A leucine on one of the target's helices sits in the midst of this binding site, ringed by side chains of the starting nanobody, while arginines cluster nearby. The target is a tyrosine specific protein phosphatases domain-containing protein from Candidatus Endolissoclinum faulkneri. All structures and outcomes here are computed, and none is measured in the laboratory.

Target sequence: MLVDHGFLRILFFNKRRVDGDLWRSAQPSPAHLQKIKAEGFKTILNLRGSRNDATYILERAACTELKLNLVDFRIRSRSASNKLTMLASIDIWKTLEYPVLMHCKSGSDRTGFMATMYLWQHKKVPLRQAMNHLSLRYGHVKQAKTGVIDFFYEQYLQAEKESGIGFRKWVETIYDRDAMDAAFKQKSRANILINWILRRE

Starting nanobody: QVQLQESGGGLVQPGGSLRLSCAASGSISSINNAGWYRQAPGKQREPVAISPSGSIPNYAEPVKGRFTISRDNAQNKVYLQMNSLKPEDTAVYYCWLELSEGEEESWGQGTQVTVSS

A model of the two together, with the target as the first chain:
Amino acid sequence: MLVDHGFLRILFFNKRRVDGDLWRSAQPSPAHLQKIKAEGFKTILNLRGSRNDATYILERAACTELKLNLVDFRIRSRSASNKLTMLASIDIWKTLEYPVLMHCKSGSDRTGFMATMYLWQHKKVPLRQAMNHLSLRYGHVKQAKTGVIDFFYEQYLQAEKESGIGFRKWVETIYDRDAMDAAFKQKSRANILINWILRRE
Amino acid sequence: QVQLQESGGGLVQPGGSLRLSCAASGSISSINNAGWYRQAPGKQREPVAISPSGSIPNYAEPVKGRFTISRDNAQNKVYLQMNSLKPEDTAVYYCWLELSEGEEESWGQGTQVTVSS
């Protein structure tokens, strides 16, 4: 018996609205994509990236048949992404044809990160308000590792507060993926926020 | 497992052009993001350009309009066309690939670009 609304979302693709132009989900099946096309969507933004597994191959084939624009843009979920990827995540929204369905594997972590970036950088929603889309209410079995996504935004907020640096420049000149991962790992061991290592050393 | 080899670097006058090439070999799975970084003497390695799969390229501000990244997925090659070169473009340029989920990124050995003023 399916009684939990969160559990039903997992079973039924975990599709959620971000705004009138952008929706987020788990990885769609071909049947899901047929319905998505019928609903008038133009683009599928695949945050898992191109893959050699059956689920991606079927997704690509279905998008081709249905004339949905498939955009593969890989984002990491359990560690910080490369600088180039972070810079691209600022600007990708201007290149897409809307409405967009963006997805990762489960629809929880990478979609939350990118929904925040969309609202913040593209729609000009203040970052703290945009971060409401980083919902920890989806199953959090791996929350400690995927919390690096929240930590990324919090680290920028601290840098902005201290120096007024813009986000793009912070990514270009200050952001260090390995230092971010190390600092997050230290925080996760209850070795608290004293470890904004770049700022205190 | 995956090995990257850059070529096309060298000495060039300000305002000149160079085309960098990166050839990938070895056990290549699905290539997702491809890009170029550079490192000037005494400075940190910095991003230059990225070519995501299925999306248009993105560029660092200092090179927008002057540099163009492209890729040939059939031959596993990535290119960087550098036009209107300036002395501040002098650096070692590194090719970078990000492979399918579960695989690490790969880096080339670098190629020197020198723009004399």
């Amino acid at each position: 018996m399916l009684v939990d609304h969160g559990f039903l979302r997992i079973l039924f693709f975990n599709k959620r609205r971000v705004d009138g132009d952008l929706w987020r989900s788990a990885q769609p099946s071909p049947a899901h994509l047929q319905k998505i096309k019928a609903e008038g969507f133009k683009t599928i933004l695949n945050l898992r990236g191109s893959r050699n597994d059956a689920t991606y191959i079927l997704e690509r084939a279905a998008c081709t048949e249905l004339k949905l624009n498939l955009v593969d843009f890989r984002i990491r979920s359990r560690s910080a992404s490369n600088k180039l990827t972070m810079l691209a995540s600022i600007d990708i929204w201007k290149t897409l044809e809307y409405p967009v369905l963006m997805h990762c594997k489960s629809g929880s972590d990478r979609t939350g990160f990118m929904a925040t970036m969309y609202l913040w950088q593209h729609k000009k929603v203040p970052l703290r308000q945009a971060m409401n889309h980083l919902s920890l209410r989806y199953g959090h079995v791996k929350q400690a590792k995927t919390g690096v996504i929240d930590f990324f935004y919090e680290q920028y907020l601290q840098a902005e507060k201290e120096s007024g640096i813009g986000f793009r420049k912070w990514v270009e000149t200050i952001y260090d993926r390995d230092a971010m991962d190390a600092a997050f790992k230290q925080k996760s061991r209850a070795n608290i926020l004293i470890n904004w290592i770049l700022r205190r050393e | 497992q995956v090995q990257l080899q850059e070529s096309g670097g060298g000495l060039v006058q300000p305002g000149g052009s160079l085309r960098l090439s990166c050839a990938a070999s070895g056990s290549i799975s699905s290539i997702n993001n491809a890009g170029w970084y550079r490192q000037a003497p005494g400075k940190q390695r910095e991003p230059v350009a990225i070519s995501p799969s299925g999306s248009i390229p993105n560029y660092a501000e200092p090179v927008k309009g002057r540099f163009t990244i492209s890729r040939d997925n059939a031959q596993n090659k990535v290119y960087l066309q550098m036009n209107s070169l300036k002395p501040e473009d002098t650096a070692v340029y590194y090719c970078w690939l990000e492979l399918s989920e579960g695989e690490e990124e790969s880096w080339g050995q670098g190629t020197q670009v020198t723009v004399s003023s």

Numbering runs sequentially along each chain, not by an antibody scheme. Each step mutates the working design, the best nanobody so far, and is judged against it.

## Step 1: Positions 55 and 103

What happens with asparagine in place of Ser55 and glutamine in place of Glu103?

Prediction: The modelled interaction gets stronger, and both mutations are kept. In CDR2, Asn55 rests against target Val71 and Ile92, which serine only grazes. In CDR3, Gln103 brushes target Arg74 and Arg76, while binder Glu101 gains a salt bridge to target Arg110. Either mutation could be responsible.

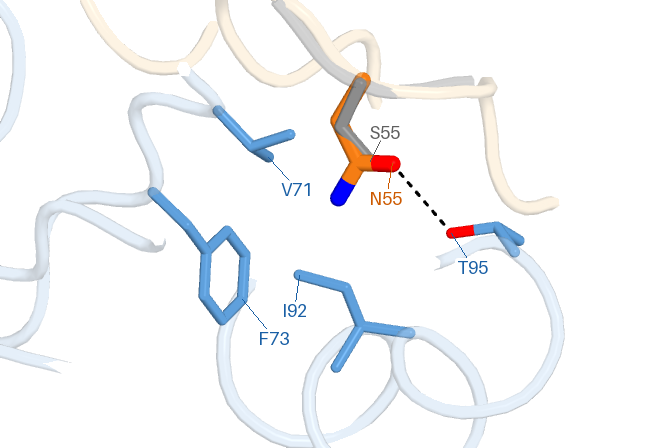
Asparagine (orange) in place of Ser55 (gray), with target Val71, Phe73, Ile92 and Thr95 in blue. The close-ups each come from a single predicted structure, whose polar contacts are dashed; a bond that most other predictions lack is treated as absent in the text.

## Step 2: Position 101

How does asparagine fare in place of Glu101?

Prediction: It ranks far lower, so Glu101 stays. This CDR3 glutamate forms salt bridges with target Arg48, Arg51 and Arg110, whereas the shorter, neutral asparagine finds no lasting partner. The arginine cluster appears to need a negative charge within reach.

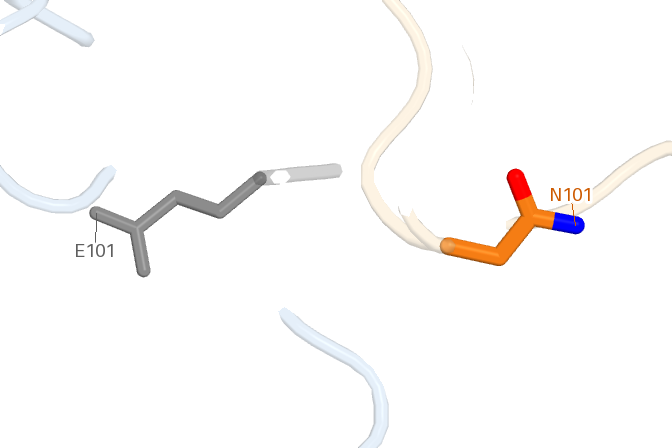
Asparagine in place of Glu101, with the old binder overlaid on the new pose.

## Step 3: Position 52

What does phenylalanine do in place of Pro52?

Prediction: It is expected to diminish binding and is dropped. Proline in CDR2 lies against target Phe73, and phenylalanine also reaches Thr85 and Ala88. However, hydrogen bonds from binder Asn33 and Tyr37 disappear, suggesting that the bulky ring pushes its neighbours out of position.

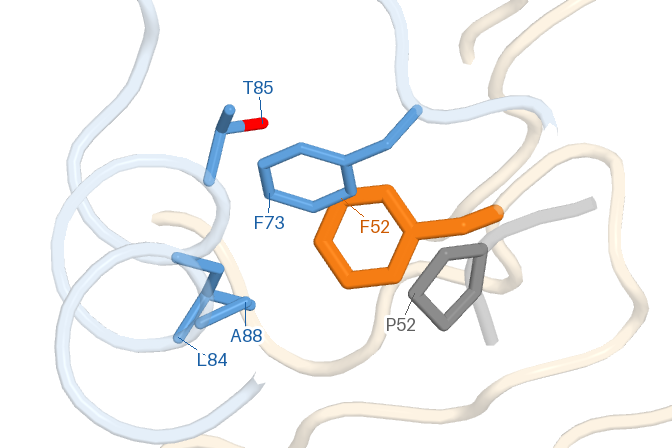
Phenylalanine in place of Pro52, near target Phe73, Leu84, Thr85 and Ala88.

## Step 4: Position 58

And phenylalanine in place of Asn58?

Prediction: The design ranks higher, and Phe58 is carried forward. Asparagine in CDR2 touches target Ala88 and hydrogen-bonds to Asp91. The ring gives up that bond but lies along the target helix over Ala88, Asp91, Ile92 and Thr95, probably burying enough nonpolar surface to repay the loss.

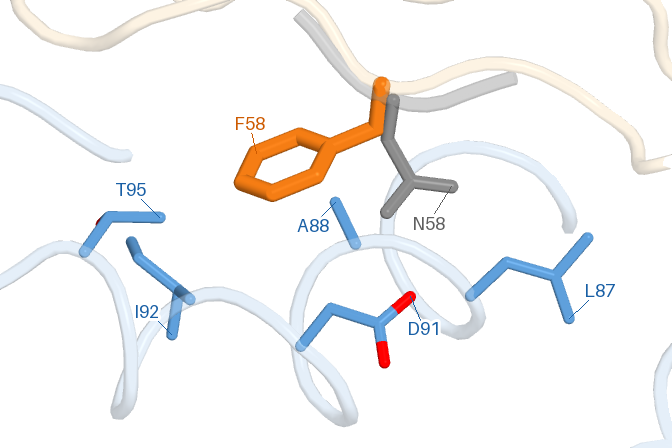
Phenylalanine in place of Asn58, beside target Ala88, Asp91, Ile92 and Thr95.

## Step 5: Position 105

What follows from aspartate in place of Glu105?

Prediction: Modelled binding is about the same, and the working design keeps Glu105. Glutamate in CDR3 pairs with target Arg177, while aspartate pairs with Arg76 as well. The charge is conserved, and the added salt bridge brings no evident benefit.

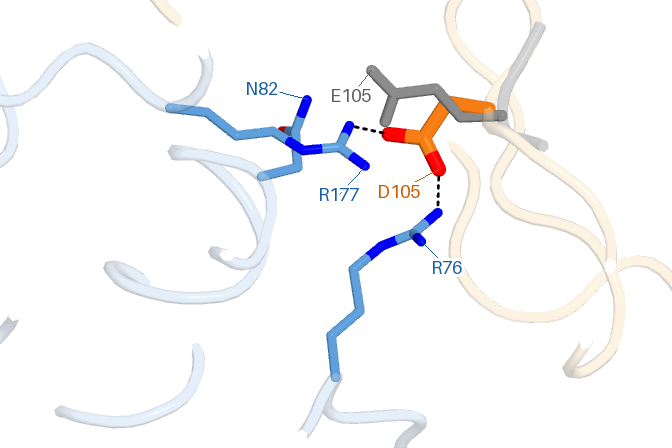
Aspartate in place of Glu105, with target Arg76, Asn82 and Arg177.

## Step 6: Positions 35 and 104

What about threonine in place of Gly35 and tryptophan in place of Glu104?

Prediction: The modelled interaction gets much weaker, and both are discarded. Beforehand, Gly35 in CDR1 just grazes target Leu84, as Glu104 in CDR3 does target Arg76. The mutant cannot be placed reliably on the target, so contacts cannot explain the result. Crowding near Leu84 is one possibility.

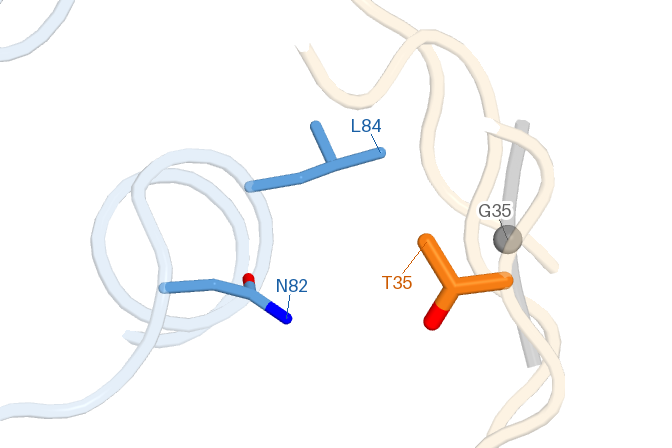
Threonine in place of Gly35, near target Asn82 and Leu84.

## Step 7: Positions 30, 32 and 100

How do leucine in place of Ser30, valine in place of Asn32 and asparagine in place of Ser100 fare together?

Prediction: They rank far lower, and none is kept. The original residues, in CDR1 and CDR3, all hydrogen-bond to target Ser50. Leu30 instead leans on target Ser50 and Arg51, Val32 retains only the contact with Arg74, and Asn100 merely skims these loops. Losing the polar network plausibly hurts, though no single mutation can be blamed.

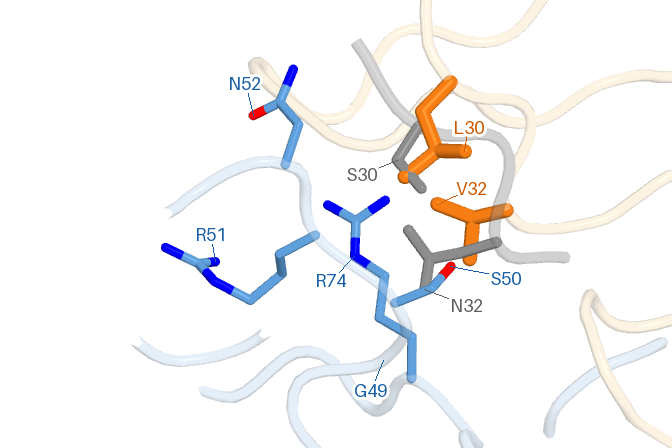
Valine in place of Asn32 and leucine in place of Ser30, with target Gly49, Ser50, Arg51 and Arg74.

## Step 8: Position 103

What is the effect of lysine in place of Gln103?

Prediction: Computed binding weakens, so Gln103 remains. Neither side chain does more than brush the target, but binder Glu101 loses its salt bridge to target Arg48, and binder Ser100 its backbone hydrogen bond to Arg74. A positive charge near the target's arginines may unsettle CDR3.

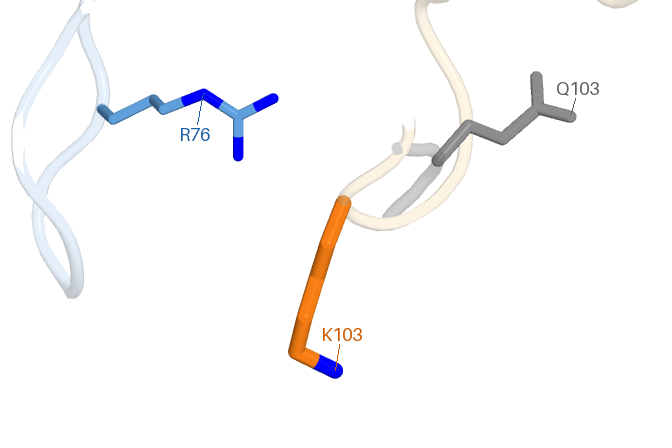
Lysine in place of Gln103, beside target Arg76.

## Step 9: Positions 35 and 96

What comes of leucine in place of Gly35 and phenylalanine in place of Trp96?

Prediction: The pair is predicted to diminish binding sharply and is dropped. Trp96 in CDR3 covers target Asn82 and Leu84, with binder Gly35 close by. The mutant has no trustworthy docked arrangement to inspect. As in step 6, enlarging position 35 is a suspect, but it is not tested alone.

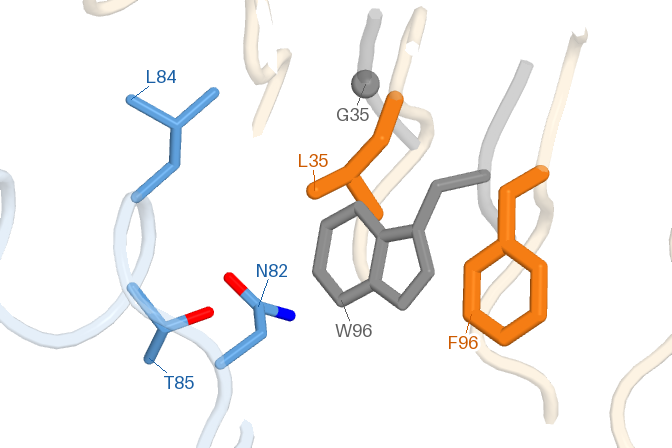
Phenylalanine in place of Trp96 and leucine in place of Gly35, with target Asn82, Leu84 and Thr85.

## Step 10: Position 30

How does isoleucine do in place of Ser30?

Prediction: The ranking hardly moves, and the mutation is not adopted here. A hydrogen bond to target Ser50 gives way to packing along Ser50, Arg51 and Asn52, apparently an even trade.

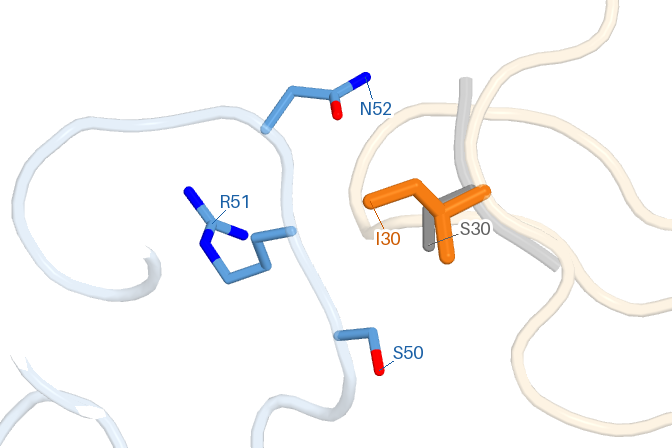
Isoleucine in place of Ser30, near target Ser50, Arg51 and Asn52.

## Step 11: Positions 30 and 99

What happens with glycine in place of Ser30 and arginine in place of Leu99?

Prediction: This variant ranks lower and is set aside. Gly30 loses the hydrogen bond to target Ser50, and position 99 in CDR3 loses its backbone bond to target Arg74. Repulsion between arginines could contribute, but the mutations' effects cannot be separated.

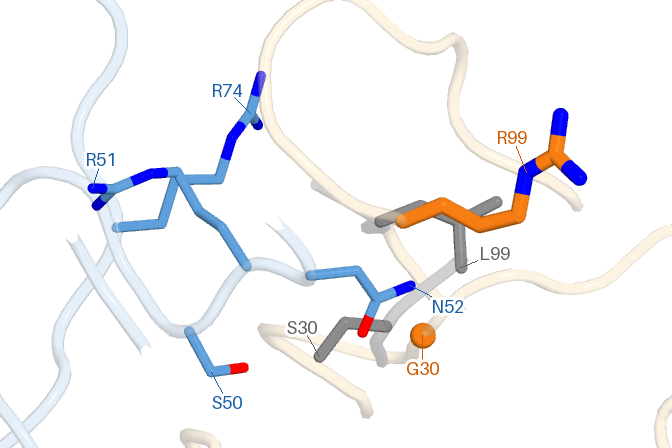
Glycine in place of Ser30 and arginine in place of Leu99, with target Ser50, Arg51, Asn52 and Arg74.

## Step 12: Position 31

What does threonine do in place of Ile31?

Prediction: The modelled interaction gets far weaker, so Ile31 stays. Isoleucine scarcely reaches target Ser50, and the mutant's placement is uncertain, leaving contacts no help. Perhaps Ile31 supports the shape of CDR1.

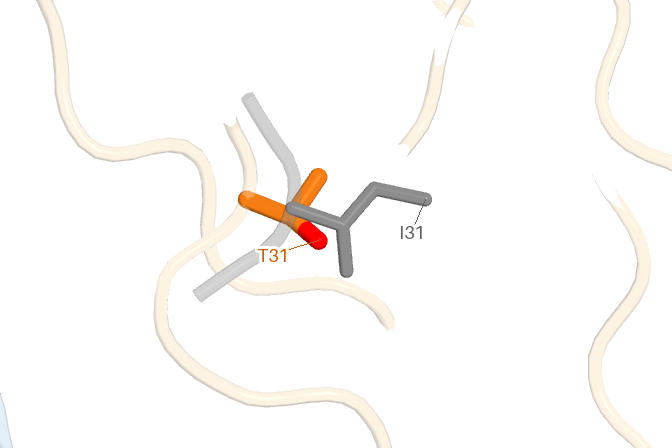
Threonine in place of Ile31.

## Step 13: Positions 30, 99 and 105

What about isoleucine in place of Ser30, phenylalanine in place of Leu99 and aspartate in place of Glu105?

Prediction: Together they are predicted to boost binding, and all enter the working design. Ile30 lies along target Ser50 to Asn52, Asp105 bridges target Arg76 and Arg177, and Phe99 preserves the backbone bond to target Arg74, which gains a salt bridge from binder Glu98. Since Ile30 and Asp105 are each neutral alone, the gain may come from Phe99 or from the combination.

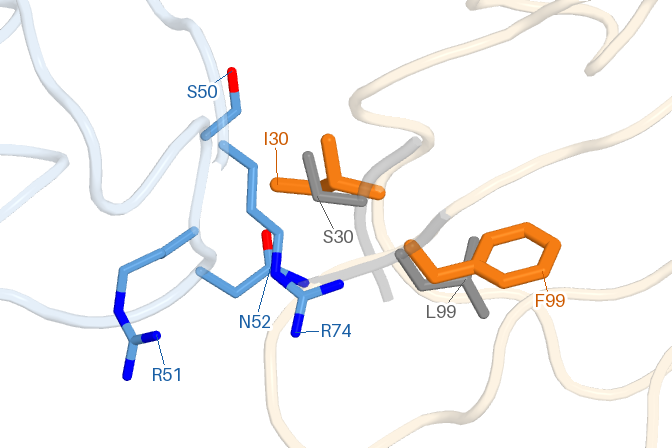
Isoleucine in place of Ser30 and phenylalanine in place of Leu99, with target Ser50, Arg51, Asn52 and Arg74.

## Step 14: Positions 30 and 58

What follows from serine in place of Ile30 and asparagine in place of Phe58?

Prediction: The design ranks far lower, and neither reversal is kept. Ser30 now only grazes target Ser50, while Asn58 regains its bond to target Asp91 but gives up Ile92 and Thr95. Steps 4 and 10 suggest that the lost ring matters more.

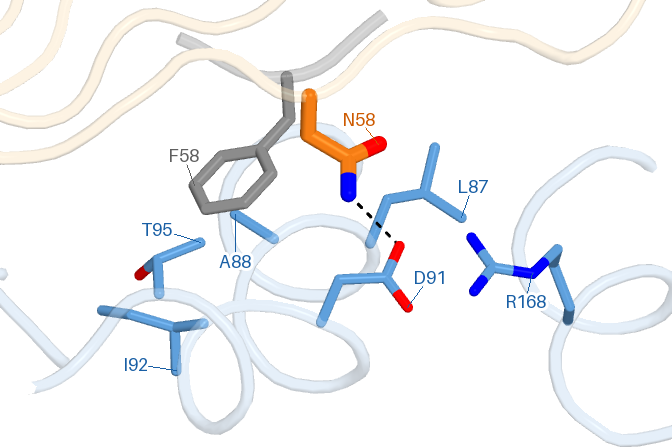
Asparagine in place of Phe58, near target Ala88, Asp91, Ile92 and Thr95.

## Step 15: Positions 30, 32 and 58

How do tryptophan in place of Ile30, tyrosine in place of Asn32 and tryptophan in place of Phe58 fare?

Prediction: Computed binding becomes much weaker, and the working design stands. Trp30 still covers the same target loop, but Tyr32 loses asparagine's hold on target Gly49 and Ser50. Trp58 shifts from target Ile92 and Thr95 toward Leu84 and Leu87. Despite new hydrogen bonds, the larger rings together may distort the fit.

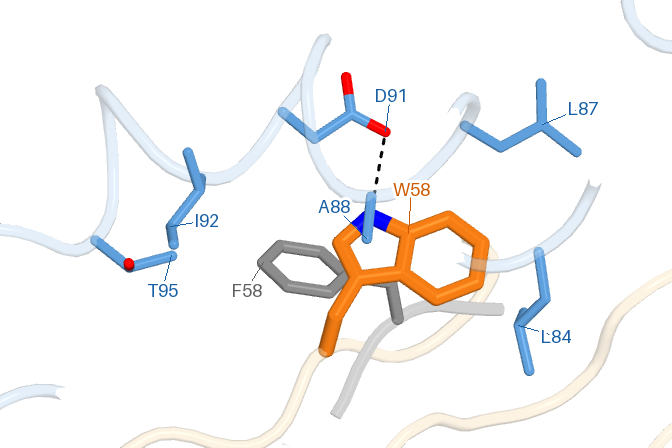
Tryptophan in place of Phe58, with target Leu84, Leu87, Ala88, Asp91, Ile92 and Thr95.

## The final design

The best design comes from step 13 and ranks far higher than the start, with a confidently predicted interface. It carries the mutations to Ile30, Asn55, Phe58, Phe99, Gln103 and Asp105.

Final nanobody: QVQLQESGGGLVQPGGSLRLSCAASGSISIINNAGWYRQAPGKQREPVAISPSGNIPFYAEPVKGRFTISRDNAQNKVYLQMNSLKPEDTAVYYCWLEFSEGQEDSWGQGTQVTVSS

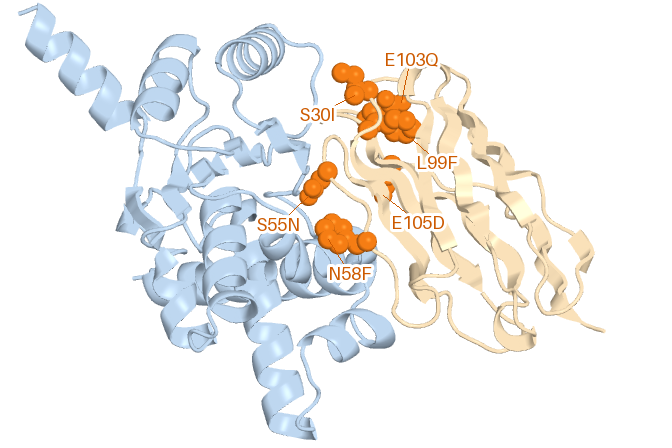
The final complex, with the target pale blue, the binder pale orange and the mutated side chains as orange spheres.

The predictions favor an acidic CDR3 facing the target's arginines, most clearly Glu101, accompanied by Glu98 and either acid at 105. Against the target helix they favor phenylalanine at 58, while binder Tyr37, Pro47, Ile50 and Trp96 enclose target Leu84. Small polar residues at binder positions 32, 33 and 100 supply hydrogen bonds to the target's loops, and position 30 accepts serine or isoleucine.

They disfavor lysine at 103, a bulky ring at 52 and threonine at 31. Arginine at 99, larger residues at 35 and replacements for Asn32 or Trw96 also look risky, although that evidence comes only from combined mutations.